# Substitutions in a minibinder against a DUF1993 protein

The surface this binder covers on its target, a DUF1993 domain-containing protein from Pseudomonadota, combines a loop of mixed charged and hydrophobic residues, neighbouring helices rich in aromatics, and a short turn between strands. The binder is a helical, 68-residue miniprotein. All complexes are modelled, and every binding outcome is a prediction drawn from them.

Target: MTNTNQITLYGAAVPVFKQMLGVLLGLLDKAEAHIKQTGIDADVLLTARLYPDMYTFITQVQYSCDFVKGAMSRIADVDVPGYPDDEKTIEELRARIAKTLALIDTFKIEDINGQEDHKINMDIGNLQLSANAQDYLVGFVIPNLIFHVSTAYGILRHNGVNIGKLDLMGNVNGMPGLDGNSESPAS

Starting binder: SIEEEFERRLKEAVEKLGLKINVEKEVEKTRDVRKQLGIDDPEILVRMALTNAGEAGGQSSELKYILP

A model of the two together, with the target as the first chain:
Amino acid sequence: MTNTNQITLYGAAVPVFKQMLGVLLGLLDKAEAHIKQTGIDADVLLTARLYPDMYTFITQVQYSCDFVKGAMSRIADVDVPGYPDDEKTIEELRARIAKTLALIDTFKIEDINGQEDHKINMDIGNLQLSANAQDYLVGFVIPNLIFHVSTAYGILRHNGVNIGKLDLMGNVNGMPGLDGNSESPAS
Amino acid sequence: SIEEEFERRLKEAVEKLGLKINVEKEVEKTRDVRKQLGIDDPEILVRMALTNAGEAGGQSSELKYILP
């Protein structure tokens, strides 16, 4: 038996990043359909939040993109490009997601694999995050990405958009097969 | 008072995080929402003010890492 499958840093990051960005695109489709069906003011839905001390739907989408953008750039040890936080419409949010997907595709596997011990240092105001790239990805980036995507889902669902757990799961291809013969419903 | 405790905690958070936020203005902005919704928890009020400041643009992007 020579199966020595190890999770690679690229394989742990990119499939889930693309999956979650795809989830956001699906949520935007459902939000748009809901707006057309109900006649609700789009701005009312897109600026909604779960509670006054939480970010709006627009901001949750923006930050989801930012965690992906930041992770790819920092792990590859290049400067993180800046995206203005000025989206107001579903189409502008789609464009941000598309730009983020395109950014992922600019990185080669070897830009990421091999960086597991690369030290990430981030200043958060007067606070400091310091971790190797593997811990940064698994313990910081992915939990935050899931938080913001799930919160975007929750804002829409709370406001009556017709979505359920399958909309949050999205397309699961790009994950290791569950039993070696995986026939995901989408394949 | 609730507003005095909120203002005190907001000043503390702004200083601790190194933020450029007008505390008096943010307290004033939250007053109507606080009263309308009956929000008396100073920690929630601080997060409301910080969230609003972060979304207003030109504020530190550091808030995205610590606020919901």

Each design is compared with the parent sequence, the best binder so far. Residues belong to the binder unless marked as the target's.

## Gly18Ser/Glu55Leu/Pro68Ile

Gly18 grazes target Asn126. Glu55, in helix 3, salt-bridges target Arg49, rests on Tyr55 and hydrogen-bonds to Thr56 and Thr59. Terminal Pro68 meets target Met54, Phe147 and Gln60. Is predicted binding increased, decreased or unchanged?

Prediction: Decreased. No reliable complex emerges. Leucine cannot supply glutamate's polar bonds, a plausible cause, though all three substitutions may contribute.

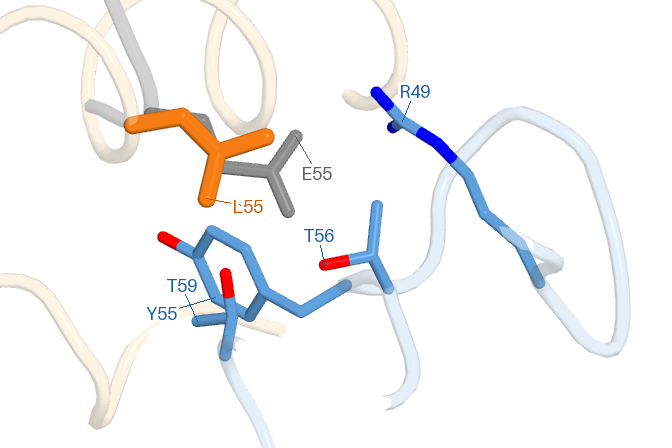
Glu55Leu beside target Arg49, Tyr55, Thr56 and Thr59, with the old side chain gray, the new one orange and target residues blue. In every panel, a dashed line is a polar contact in that particular model; the description keeps to bonds found in a majority of the models.

## Leu37Asp/Glu55Lys/Tyr65Gln

Leu37, in helix 2, covers target Pro52, and Glu55 pairs with target Arg49. Tyr65, in helix 4, nestles among target Phe67, Met122, Ile124 and Phe140. What is the computed verdict?

Prediction: Detrimental. Asp37 loses contact, and Lys55 only skims target Tyr55 and Thr59. Gln65 keeps the tyrosine's neighbours. Charge reversal near an arginine and reduced hydrophobic cover are both likely costs.

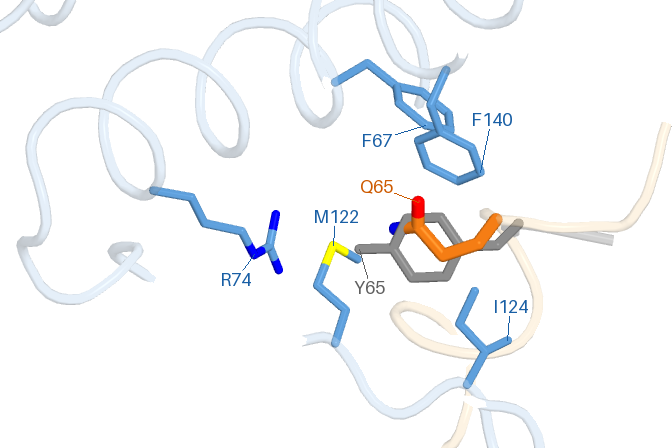
Tyr65Gln among target Phe67, Arg74, Met122, Ile124 and Phe140.

## Ile39Tyr

Ile39, in a loop, lies against target Tyr51 and Pro52. Is tyrosine estimated to strengthen, weaken or preserve binding?

Prediction: It weakens binding. Tyr39 touches the same residues, so the contacts do not explain the loss.

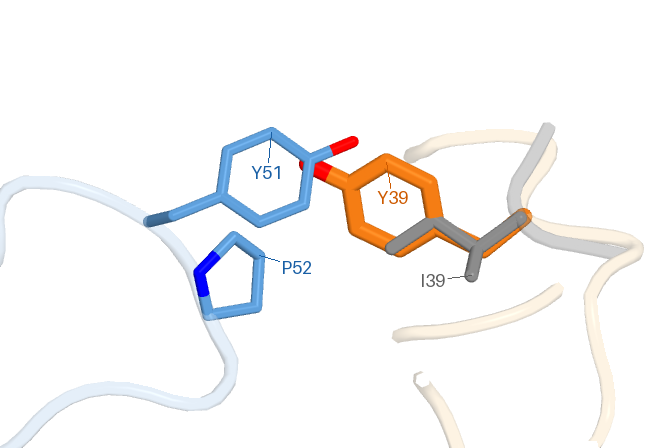
Ile39Tyr beside target Tyr51 and Pro52.

## Thr51Val

Thr51, in helix 3, touches target Asp53 and Tyr55 and hydrogen-bonds to the Asp53 backbone. Does valine improve modelled binding?

Prediction: Yes. Val51 gives up the hydrogen bond, keeps both neighbours and adds target Met54. Valine is shaped like threonine but has a methyl in place of the hydroxyl, so snug nonpolar contact seems worth more here than that bond. This design becomes the parent sequence.

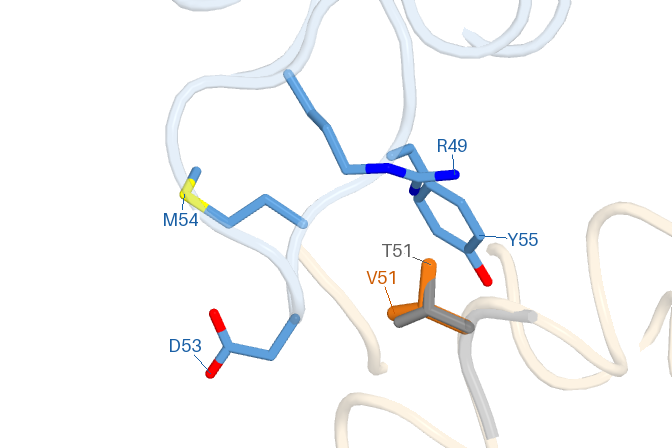
Thr51Val beside target Arg49, Asp53, Met54 and Tyr55.

## Val51Ile/Asn52Asp/Leu63Tyr

Val51 sits against target Asp53, Met54 and Tyr55. Asn52 brushes target Arg49, and Leu63 brushes target Tyr55. Is this design expected to bind worse than the parent sequence?

Prediction: Yes, it binds worse. Ile51 and Tyr63 gain no partners, and Asp52 forms no lasting contact. Glu55 loses a hydrogen bond to target Thr56 and its packing against Thr59. Extra bulk may displace it, but no substitution is isolated.

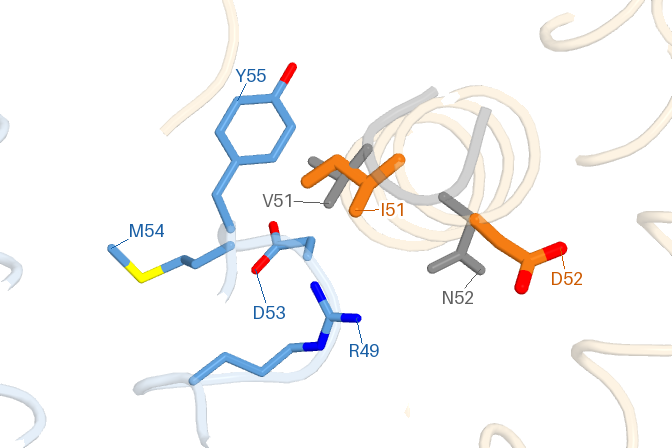
Val51Ile and Asn52Asp near target Arg49, Asp53, Met54 and Tyr55.

## Val51Gln/Glu55Gln/Lys64Arg

Val51 and Glu55 both engage the target loop around Tyr55. Lys64, in helix 4, leans on target Tyr63 and salt-bridges Asp66. How does modelled recognition change?

Prediction: It worsens. Gln51 adds hydrogen bonds to target Arg49 and Asp53, and Arg64 keeps lysine's partners. Uncharged Gln55, however, loses the salt bridge and the bonds to target Thr56, which the gains apparently fail to offset.

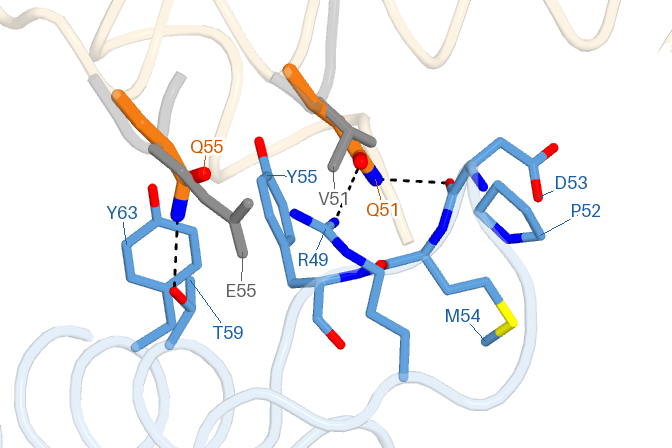
Val51Gln and Glu55Gln with target Arg49, Pro52, Asp53, Met54, Tyr55, Thr59 and Tyr63.

## Ala13Val

Ala13, in helix 1, has no persistent target contact. Does predicted binding rise, fall or hold?

Prediction: It is essentially unchanged. Val13 also stays clear of the target, which probably explains the tolerance, although Glu15 loses its backbone bond to target Asn126. The parent sequence stays.

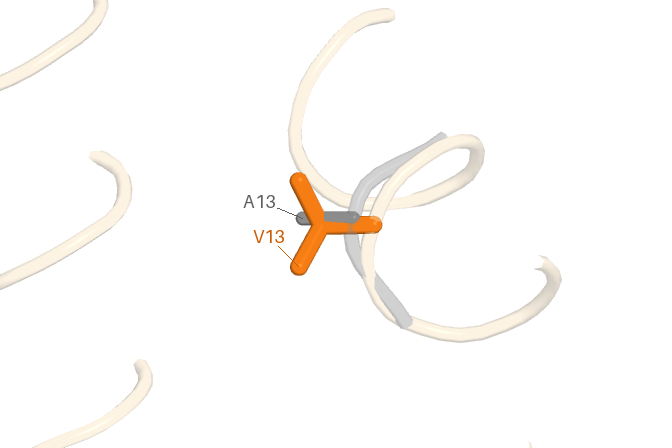
Ala13Val, with no target residue close enough to draw.

## Leu17Glu/Met48Glu/Tyr65Arg

Leu17 touches target Leu127 and bonds backbone to backbone with Asn126. Met48 covers target Pro52 and Asp53. Tyr65 occupies its hydrophobic cluster and, in this parent sequence, hydrogen-bonds to target Arg74. What is the computed verdict?

Prediction: Strongly detrimental. The binder finds no dependable placement. Charges replace hydrophobic contacts at each site, and Glu48 and Arg65 could be repelled by target Asp53 and Arg74 respectively.

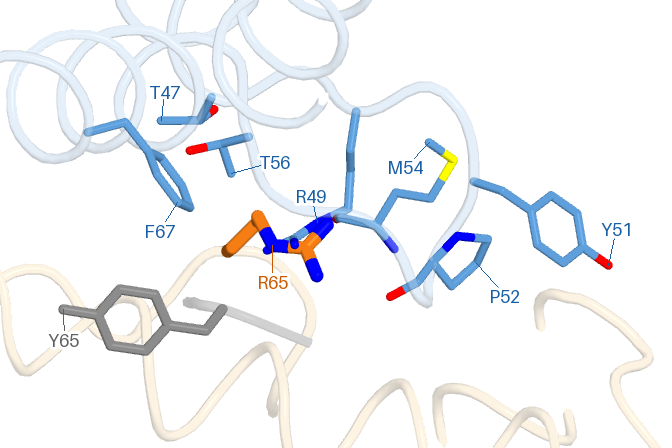
Tyr65Arg laid onto the parent sequence's pose, with target Thr47, Arg49, Tyr51, Pro52, Met54, Thr56 and Phe67.

## Ile44Val/Glu55Ile/Leu67Ala

Ile44, in helix 3, touches target Tyr51 and Asp53. Glu55 bonds to target Arg49, Thr56 and Thr59, and Leu67, near the terminus, rests on target Tyr55. By the best estimate, is binding strengthened, weakened or preserved?

Prediction: Greatly weakened. Val44 no longer reaches target Tyr51, while Ile55 and Ala67 touch only target Tyr55. Val51 and Pro68 both let go of target Met54. Losing glutamate's polar network probably compounds the thinner packing.

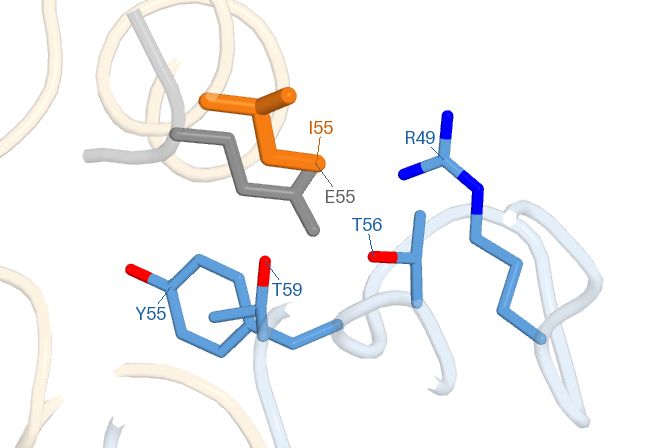
Glu55Ile beside target Arg49, Tyr55, Thr56 and Thr59.

## Ser61Ala

Ser61, in helix 4, makes no steady contact with the target. Does alanine improve modelled binding?

Prediction: No, it is roughly neutral. Ala61 is equally uninvolved, so the hydroxyl appears dispensable. The substitution is not kept.

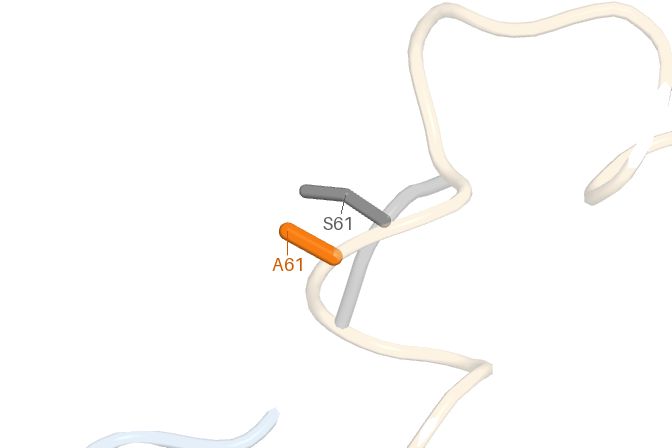
Ser61Ala, with no target residue within drawing range.

## Glu15Trp/Ile44Val/Leu67Glu

Glu15 bonds through its backbone to target Asn126. Ile44 meets target Tyr51 and Asp53, and Leu67 meets target Tyr55. Is this design expected to bind worse than the parent sequence?

Prediction: Yes, it binds worse. Trp15 keeps the backbone bond, and Val44 again loses target Tyr51. Glu67 reaches target Phe147 and hydrogen-bonds to Tyr55, Gln60 and His148. Those bonds may not repay the cost of stripping water from a carboxylate, though the other substitutions could be responsible.

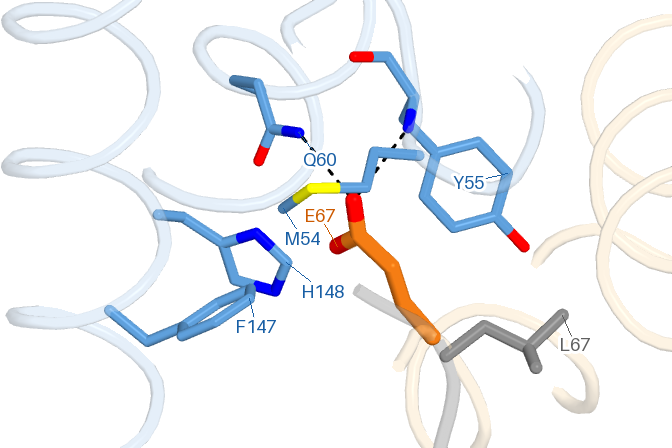
Leu67Glu among target Met54, Tyr55, Gln60, Phe147 and His148.

## Val51Gln

Val51 makes nonpolar contact with target Asp53, Met54 and Tyr55. How does glutamine alone alter modelled recognition?

Prediction: Recognition worsens. Gln51 keeps these neighbours and hydrogen-bonds to the backbones of target Asp53 and Met54, but Glu55 loses its hydrogen bonds to target Thr56 and Thr59. The longer side chain seems to gain its bonds at the expense of Glu55, one helical turn away.

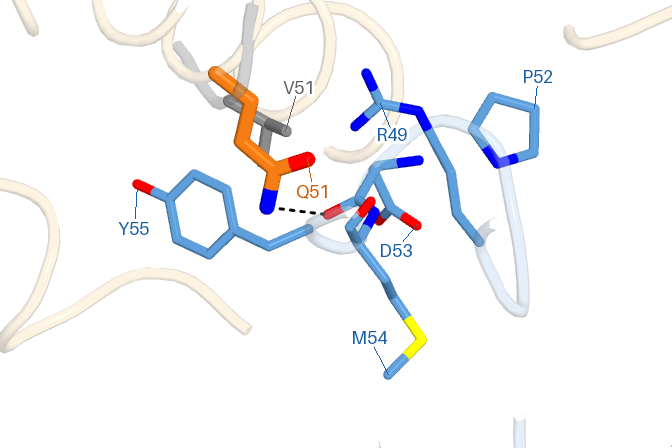
Val51Gln beside target Arg49, Pro52, Asp53, Met54 and Tyr55.

## Gly54Ala/Gln59Glu/Ser60Ala

Gly54, in helix 3, lightly touches target Tyr63. Gln59 and Ser60, in helix 4, have no lasting target contacts. Is predicted binding increased, decreased or unchanged?

Prediction: Increased. Ala54 settles against target Tyr55, while Glu59 and Ala60 stay off the interface. Leu19 and Glu62 now engage target Gly125, and the Leu63 backbone bonds to target Tyr55, though Ile39 releases target Pro52 and Glu15 loses its bond. The new methyl and alanine's preference for helices may both help, but the credit cannot be divided. This design becomes the parent sequence.

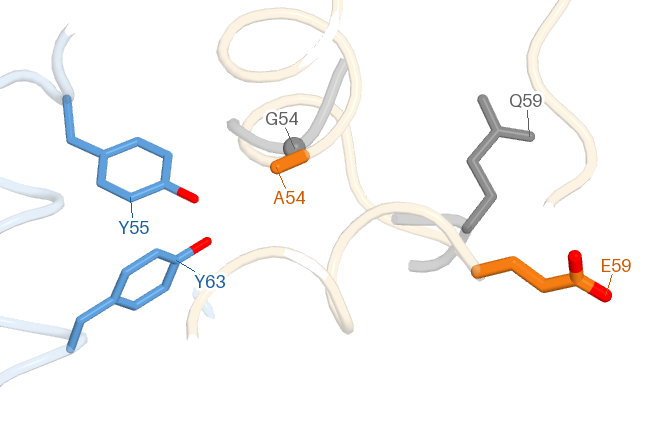
Gly54Ala and Gln59Glu, shown with target Tyr55 and Tyr63.

## Val51Phe/Lys64Arg/Pro68Arg

Val51 fits against target Asp53, Met54 and Tyr55. Lys64 meets target Tyr63 and Asp66, and Pro68 meets target Met54, Phe147 and Gln60. What is the computed verdict?

Prediction: Strongly detrimental. No trustworthy complex forms. Phenylalanine may crowd the valine's site, and Arg68 puts a flexible, charged chain where a compact ring meets hydrophobic residues. The individual effects are unresolved.

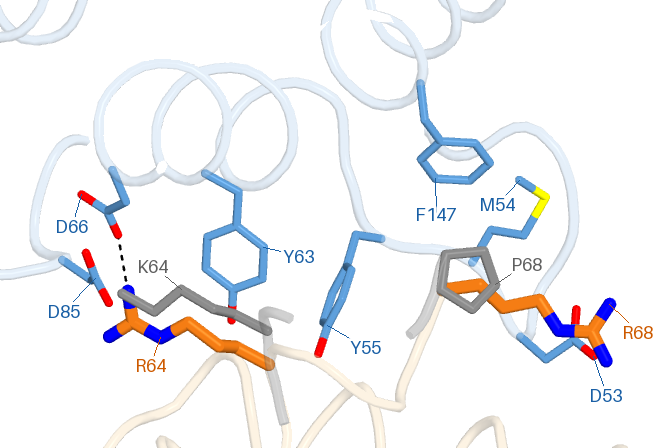
Pro68Arg and Lys64Arg with target Asp53, Met54, Tyr55, Tyr63, Asp66, Asp85 and Phe147.

## Glu15Asp/Glu62Asp/Lys64Asn

Glu15 grazes target Asn126. Glu62, in helix 4, touches target Ile124 and hydrogen-bonds to the Gly125 backbone. Lys64 lies on target Tyr63 and salt-bridges Asp66. Is binding estimated to strengthen, weaken or hold?

Prediction: It weakens sharply. Asp15 changes little, but Asp62 loses the hydrogen bond and Asn64 the salt bridge. Leu19 also leaves target Gly125, and Leu63 loses its bond to target Tyr55. Shorter side chains probably fall short of their partners, and asparagine lacks the charge.

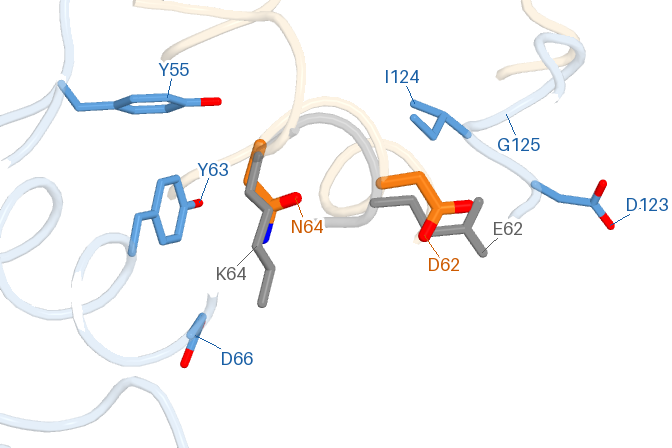
Lys64Asn and Glu62Asp with target Tyr55, Tyr63, Asp66, Asp123, Ile124 and Gly125.

## The best design

The best design carries Thr51Val/Gly54Ala/Gln59Glu/Ser60Ala. It is predicted to bind far better than the starting binder, and its interface is modelled with confidence.

Final binder: SIEEEFERRLKEAVEKLGLKINVEKEVEKTRDVRKQLGIDDPEILVRMALVNAAEAGGEASELKYILP

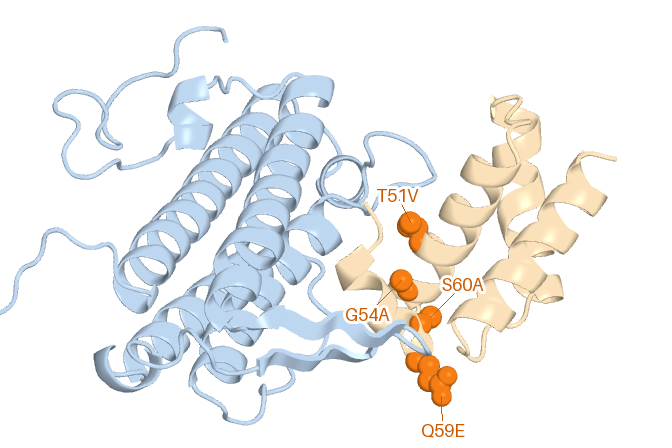
The final complex, with the target pale blue, the binder pale orange and side chains that differ from the start as orange spheres.

## What this target wants

The predictions favor a close fit to the target loop from Arg49 to Thr56. Binder position 51 does best with small, nonpolar valine, and glutamate at 55 supplies a salt bridge and hydrogen bonds. Leu37, Ile39, Ile44 and Met48 add hydrophobic cover, while Arg47 pairs with target Asp53. Alanine at 54 is favored in company with Glu59 and Ala60.

Further along, the predictions favor long, charged side chains at 62 and 64, glutamate for the target Gly125 backbone and lysine for target Asp66. Tyrosine at 65 suits the target's Phe67 and Phe140 cluster, and proline at 68 suits target Met54 and Phe147. Apart from positions 39 and 51, these preferences rest on combined substitutions or on contacts alone.

The models argue against larger residues at 51, tyrosine at 39, replacing Glu55, shortening 62 and 64, and putting charges on hydrophobic contacts. Added hydrogen bonds do not by themselves improve predicted binding, especially when they displace existing ones.